User: The target is a peptidoglycan-binding domain-containing protein from Microcella.

Target sequence: MAKIDDDDAAKQARSDAARKAGIQARNEKAFEEAKAARAEKAEAEEKTEAAAEKKEASDSVKPITPLVIDGEWGKRTTEVLQKALRVEIDGVFGPATTKALQKKLGVTADGVFGPQSKKALQKHLGVDVDGDVGPKTVTALQKRLNAGTL

Starting minibinder: SRDERRMLRLLRRAQRAMERNDARRARRALRLIRRLARQAPAEREDLIAAANMVQDFVDAMEEGNEDLASFATQHIIRFVNILQ

Computed backbone of the complex, before any changes:
Amino acid sequence: MAKIDDDDAAKQARSDAARKAGIQARNEKAFEEAKAARAEKAEAEEKTEAAAEKKEASDSVKPITPLVIDGEWGKRTTEVLQKALRVEIDGVFGPATTKALQKKLGVTADGVFGPQSKKALQKHLGVDVDGDVGPKTVTALQKRLNAGTL
Amino acid sequence: SRDERRMLRLLRRAQRAMERNDARRARRALRLIRRLARQAPAEREDLIAAANMVQDFVDAMEEGNEDLASFATQHIIRFVNILQ
Repeated sequence: MAKIDDDDAAKQARSDAARKAGIQARNEKAFEEAKAARAEKAEAEEKTEAAAEKKEASDSVKPITPLVIDGEWGKRTTEVLQKALRVEIDGVFGPATTKALQKKLGVTADGVFGPQSKKALQKHLGVDVDGDVGPKTVTALQKRLNAGTL
Repeated sequence: SRDERRMLRLLRRAQRAMERNDARRARRALRLIRRLARQAPAEREDLIAAANMVQDFVDAMEEGNEDLASFATQHIIRFVNILQ
């Protein structure tokens, strides 16, 4: 049986310590960058929330309040749509909301709000089917959501 | 954001695998983290950093170096805590 020399064990311990030091230095940089980025994001969200509070004062009552019919597909329109589709109400028109809308419209539910989904929405809403979800389309959507007839 | 939520779910998946010393699941999570980094520019730097931590864990497990594997696991735990 070969014995491990105390000198060899000491060399291995220093080598492992050097590896850990390198990994630690790299990861400490990543930790600090992530903390800074989150601090910047928190400041930006605070400023956005302050601006939204001024705008939201006119729209302040949550999911039961009728939408303002303004032809703009904003966060509140998405939230009311999500309620109508019975999916998570997070105000983000993401893949889950898109799939639920696509199923309602009878098109492929791939989670991508592409030209065929836009045209299907327009057909469902009874507006010009041009593939452009502009103010007229959004106004029709908002009216349907307010009426509970999506 | 949606990509931020996807990132956090993947990183927690990697963390659980590493806490259980499950190299196979950690390697699968690593592939998914790298794929998301290519698809999500805003989260790319964080995803690359997490990928490096998971790679260190996988390398440690292949070497049978439990001390380095535990070291990498503590770093992913700390990183996920910062990002939450």

Every structure and binding outcome discussed here is a model's prediction, not a measurement.

What do the binder mutations R2E and R5K do?

Reply: Predicted affinity is essentially unchanged, so the start remains the working design. Neither helix 1 position touches the target steadily, before or after.

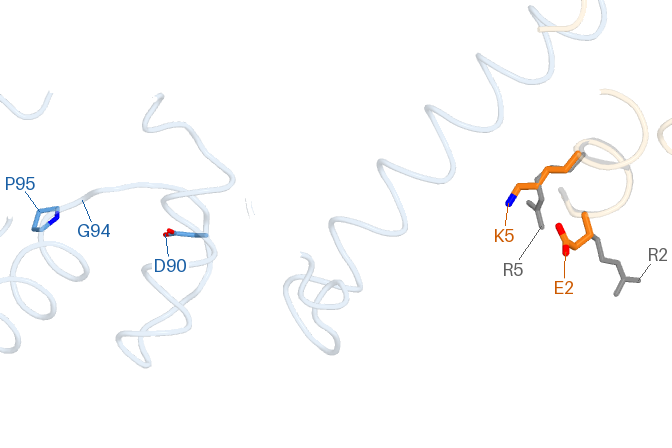
R2E and R5K with target D90, G94 and P95; old side chains are gray, new ones orange and target residues blue. Throughout, dashed lines are the polar contacts of just the one model drawn; the text counts only contacts that most of the models share.

User: What about D56E with E63A, in helix 3?

Reply: This variant comes out behind in the prediction. E56 keeps the aspartate's packing against target I23 and salt bridge to target R26. Alanine cannot keep E63's salt bridge to target R19, which is the likelier cost.

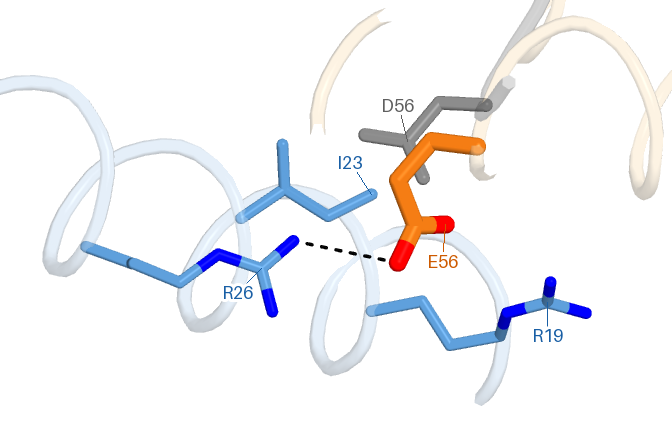
D56E with target R19, I23 and R26.

User: And R2W with M53N?

Reply: The pair is predicted to weaken binding. Position 2 stays out of contact. In helix 3, M53 lies against target N27 and F31, whereas asparagine hydrogen-bonds to target R26 and N27 and leaves F31. Binder H75 also loses its hydrogen bond to target N27. The new polar contacts may be poor compensation for nonpolar packing.

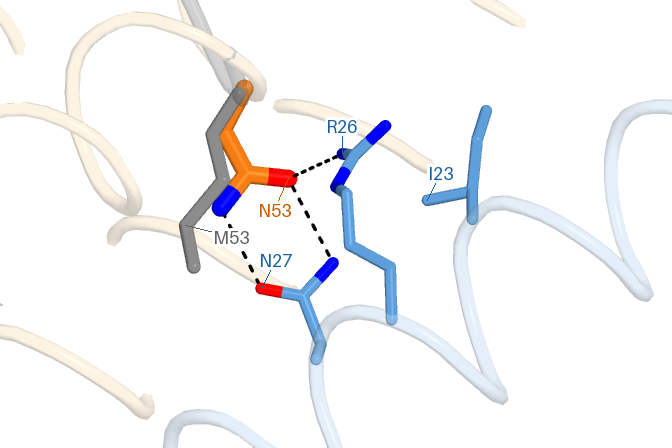
M53N with target I23, R26 and N27, the old binder overlaid on the new pose.

User: How do F71Y and Q84D fare?

Reply: Predicted affinity holds steady, and neither is kept. In helix 4, tyrosine still rests on target K20 and I23, and its hydroxyl allows a hydrogen bond to target Q24. At the binder's tail, positions 82 and 84 lose backbone hydrogen bonds to target R38. Gain and loss may cancel.

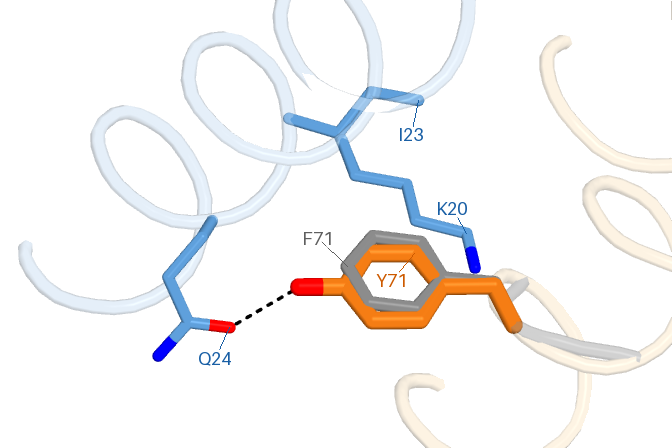
F71Y with target K20, I23 and Q24, the old binder overlaid on the new pose.

User: What happens with N52D and F79H?

Reply: The prediction is about level with the working design. Position 52 leans on target R26 either way. In helix 4, histidine gives up the phenylalanine's contact with target A30 but still meets F31, so a more polar ring appears tolerable.

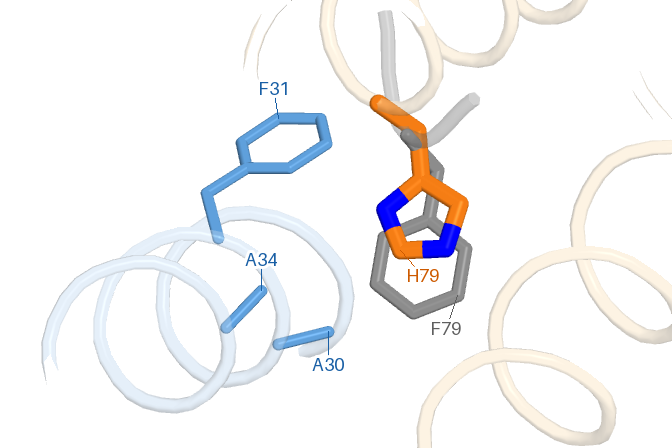
F79H with target A30, F31 and A34.

User: What of E4A, N52H, R78Q and I82Q together?

Reply: Predicted affinity falls sharply. The pose shifts, and A4 lacks the glutamate's salt bridges to target R38 and K41. H52 still meets target R26, while Q78 keeps target F31 but loses the salt bridge to E28. Binder I82, in helix 4, nestles against target F31, A34 and K35, which glutamine only grazes. Lost charge pairing and nonpolar packing could both contribute.

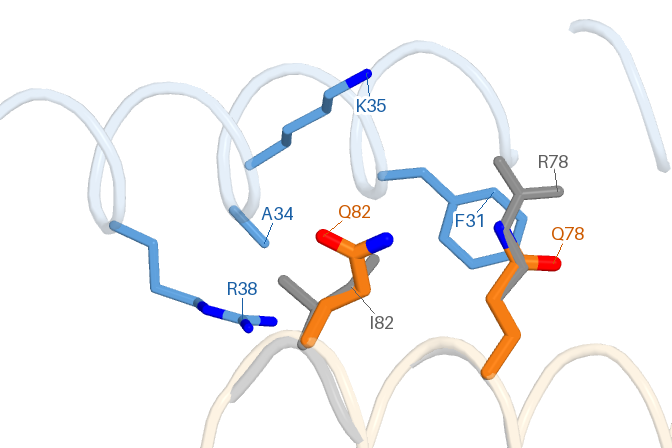
I82Q and R78Q with target F31, A34, K35 and R38, the old binder overlaid on the new pose.

User: And M53Y with L83W?

Reply: They come out far behind in the prediction. No reliable pose emerges, so new contacts cannot be read. Bulky rings might disrupt M53's fit against target N27 and F31, or L83's backbone hydrogen bond to target R38.

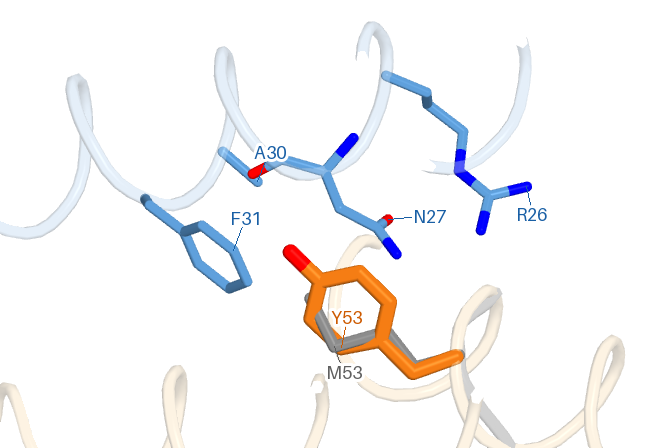
M53Y with target R26, N27, A30 and F31, the variant overlaid on the earlier pose.

User: What about E4L with M53E?

Reply: These are predicted to weaken binding greatly. Again the binder's placement is uncertain. Leucine cannot form E4's salt bridges, and glutamate would bring charge beside target F31. Every replacement of M53 so far accompanies a decline, suggesting methionine suits this spot, though none is tested alone.

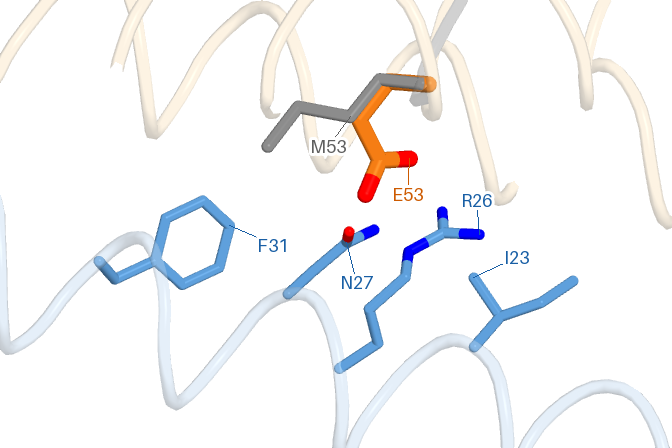
M53E with target I23, R26, N27 and F31, the variant overlaid on the earlier pose.

User: How do F71Q and H75D compare?

Reply: Predicted affinity hardly moves. Q71 keeps target K20 but leaves I23. D75 drops the histidine's contacts with target Q24, yet still hydrogen-bonds to N27 and touches F31. Neither helix 4 ring seems essential.

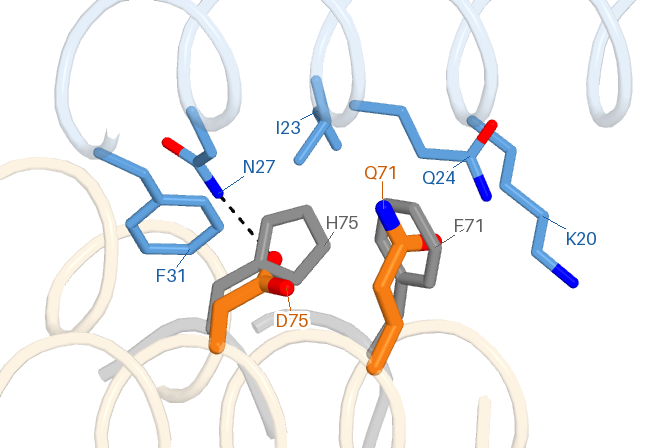
H75D and F71Q with target K20, I23, Q24, N27 and F31.

User: And D67T with R78Q?

Reply: The prediction shows no real change, so the start is still the working design. These helix 4 mutations remove salt bridges to target K20 and E28, respectively, while Q78 stays against target F31. Losing the arginine also ends a like-charge approach to target K35, perhaps offsetting the cost. R78Q alone therefore seems unlikely to explain the earlier sharp fall.

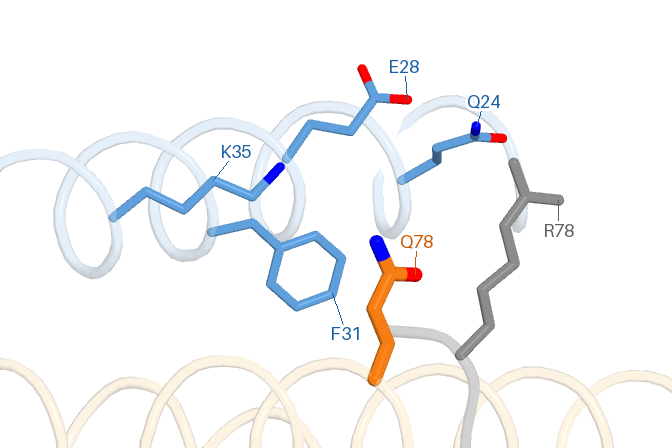
R78Q with target Q24, E28, F31 and K35.

User: What do E19L and N81Q do?

Reply: Predicted affinity rises sharply, and this becomes the working design. Neither original residue has a steady contact, but the pose now shifts toward the target's loops. In helix 1, L19 packs against target V133, and their backbones hydrogen-bond. In helix 4, Q81 hydrogen-bonds to target T78 and the backbones of W73 and F93, and lies against G74, K75 and V92. Binder R16 also gains a salt bridge to target E72.

Leucine plausibly suits the nonpolar valine, while glutamine's extra length may bring its amide within reach of the loops. Their separate contributions are unknown.

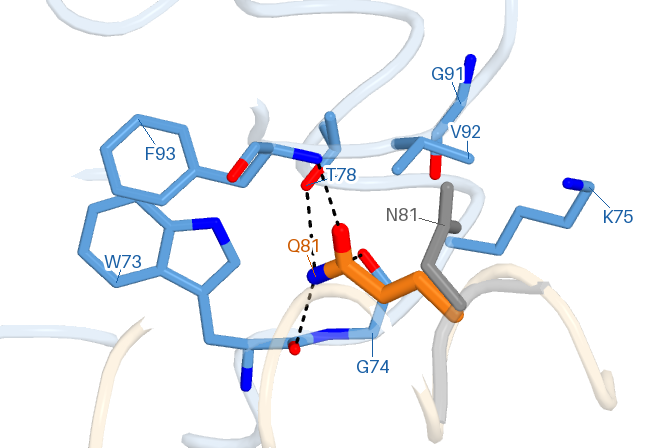
N81Q with target W73, G74, K75, T78, V92 and F93, the old binder overlaid on the new pose.

User: What about A51D and A69S?

Reply: The variant comes out ahead in the prediction and is the new working design. Neither position, in helices 3 and 4 respectively, touches the target steadily before or after, and binder I82 and Q84 lose backbone hydrogen bonds to target R38. The contacts do not explain the gain.

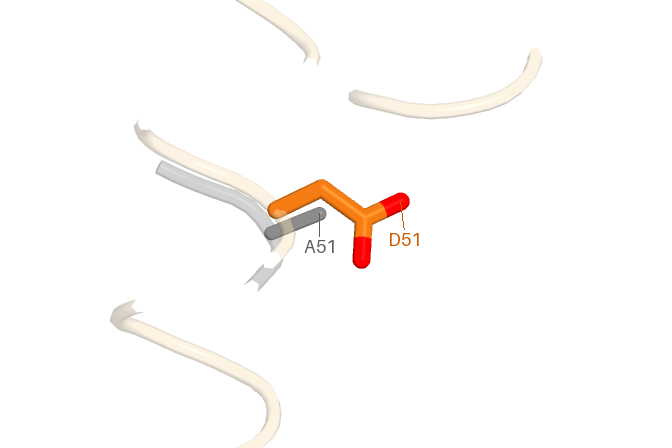
A51D, with no target residue near enough to draw.

User: And H75R with F79E?

Reply: Predicted affinity falls steeply. The model finds no dependable pose. In the working design, H75 hydrogen-bonds to target N27, and F79 lies against target A30, F31 and A34. Arginine may be too long where histidine and aspartate fit, or glutamate's charge may suit that nonpolar patch poorly.

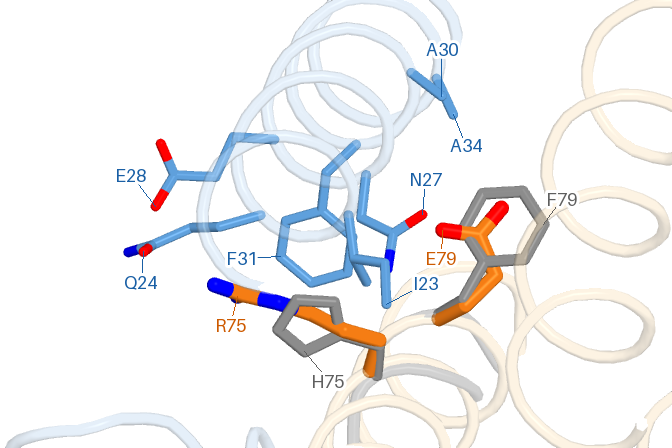
H75R and F79E with target Q24, N27, A30, F31 and A34.

User: How do D46N, D59E, F71L and H75D fare together?

Reply: They are predicted to strengthen binding, and all join the working design. In helix 3, position 46 still only brushes target A34, while the longer E59 reaches a new salt bridge with target R19. L71 leaves target K20 but keeps I23, Q24 and V112, and D75 retains the hydrogen bond to target N27. Binder Q74 gains a hydrogen bond to target G111's backbone, although binder E4 loses its salt bridge to target R38. The new contacts may help, but no single mutation can be credited.

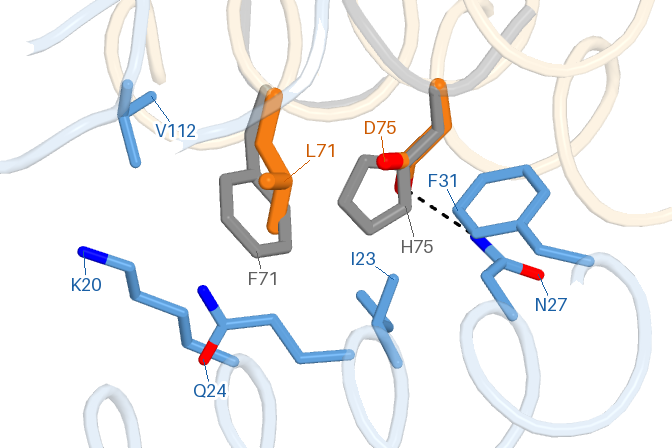
F71L and H75D with target K20, I23, Q24, N27, F31 and V112.

User: What happens with R16Y and D67S?

Reply: This pair lands far behind in the prediction. Uncharged tyrosine loses R16's packing and salt bridge with target E72, and binder Q74 and Q81 lose some loop contacts. Position 67 barely reaches the target either way and tolerated threonine earlier, so R16Y is the stronger suspect.

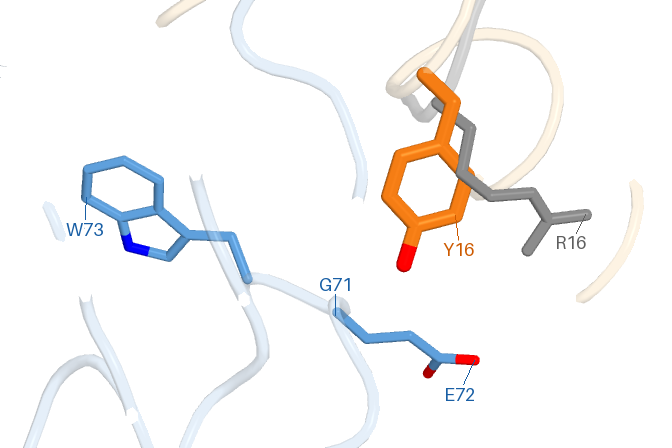
R16Y with target G71, E72 and W73.

User: And R20H with S70E?

Reply: A large fall in affinity is predicted. In helix 1, H20 keeps the arginine's contact with target G134 but loses P135. In helix 4, S70 sits against target G114 and hydrogen-bonds to K118; glutamate instead meets P115 and forms a salt bridge with K118. Binder L71 and R78 lose target V112 and P95, respectively. The larger side chain at 70 may displace the helix, though R20H could also be responsible.

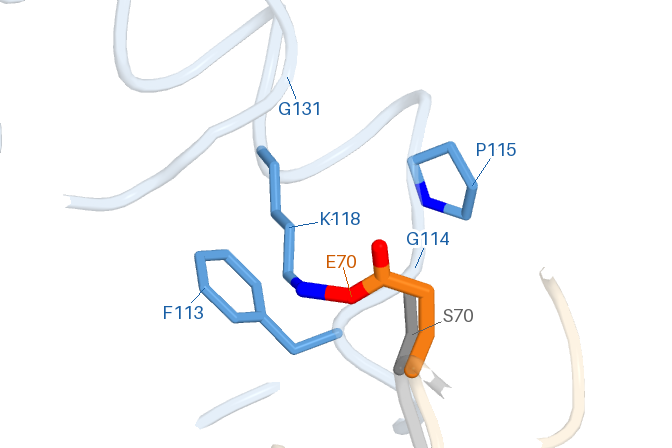
S70E with target F113, G114, P115, K118 and G131.

User: Which design is best overall, and what does this target want?

Reply: The best carries E19L, D46N, A51D, D59E, A69S, F71L, H75D and N81Q. It is far ahead of the start in predicted affinity, with a confidently modelled interface.

Final sequence: SRDERRMLRLLRRAQRAMLRNDARRARRALRLIRRLARQAPAERENLIAADNMVQDFVEAMEEGNEDLSSLATQDIIRFVQILQ

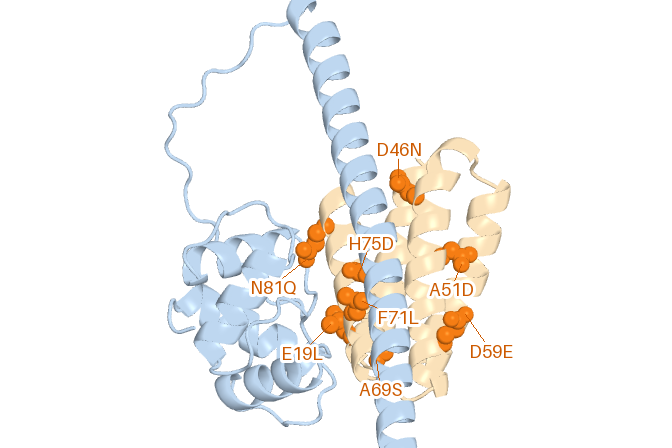
The final complex, with the target pale blue, the binder pale orange and mutated side chains as orange spheres.

The predictions favor a binder that engages both the target's helical face and its loops. On the helical face, they favor nonpolar M53 and I82 and an uncharged ring at 79 around target F31, a compact hydrogen-bonding residue at 75 for target N27, and acids at 56, 59 and 63 facing target R26 and R19. Position 71 accepts several side chains.

At the loops, they favor nonpolar L19 against target V133, positive R16 beside target E72, glutamines at 74 and 81 bonding to the target's backbone, long R20 reaching target P135, and small S70 against target G114.

They argue against replacing M53, removing the charge at 4, 16 or 63, or introducing long charged side chains at 70, 75 or 79. Because mutations always come in groups here, each position's preference remains an inference.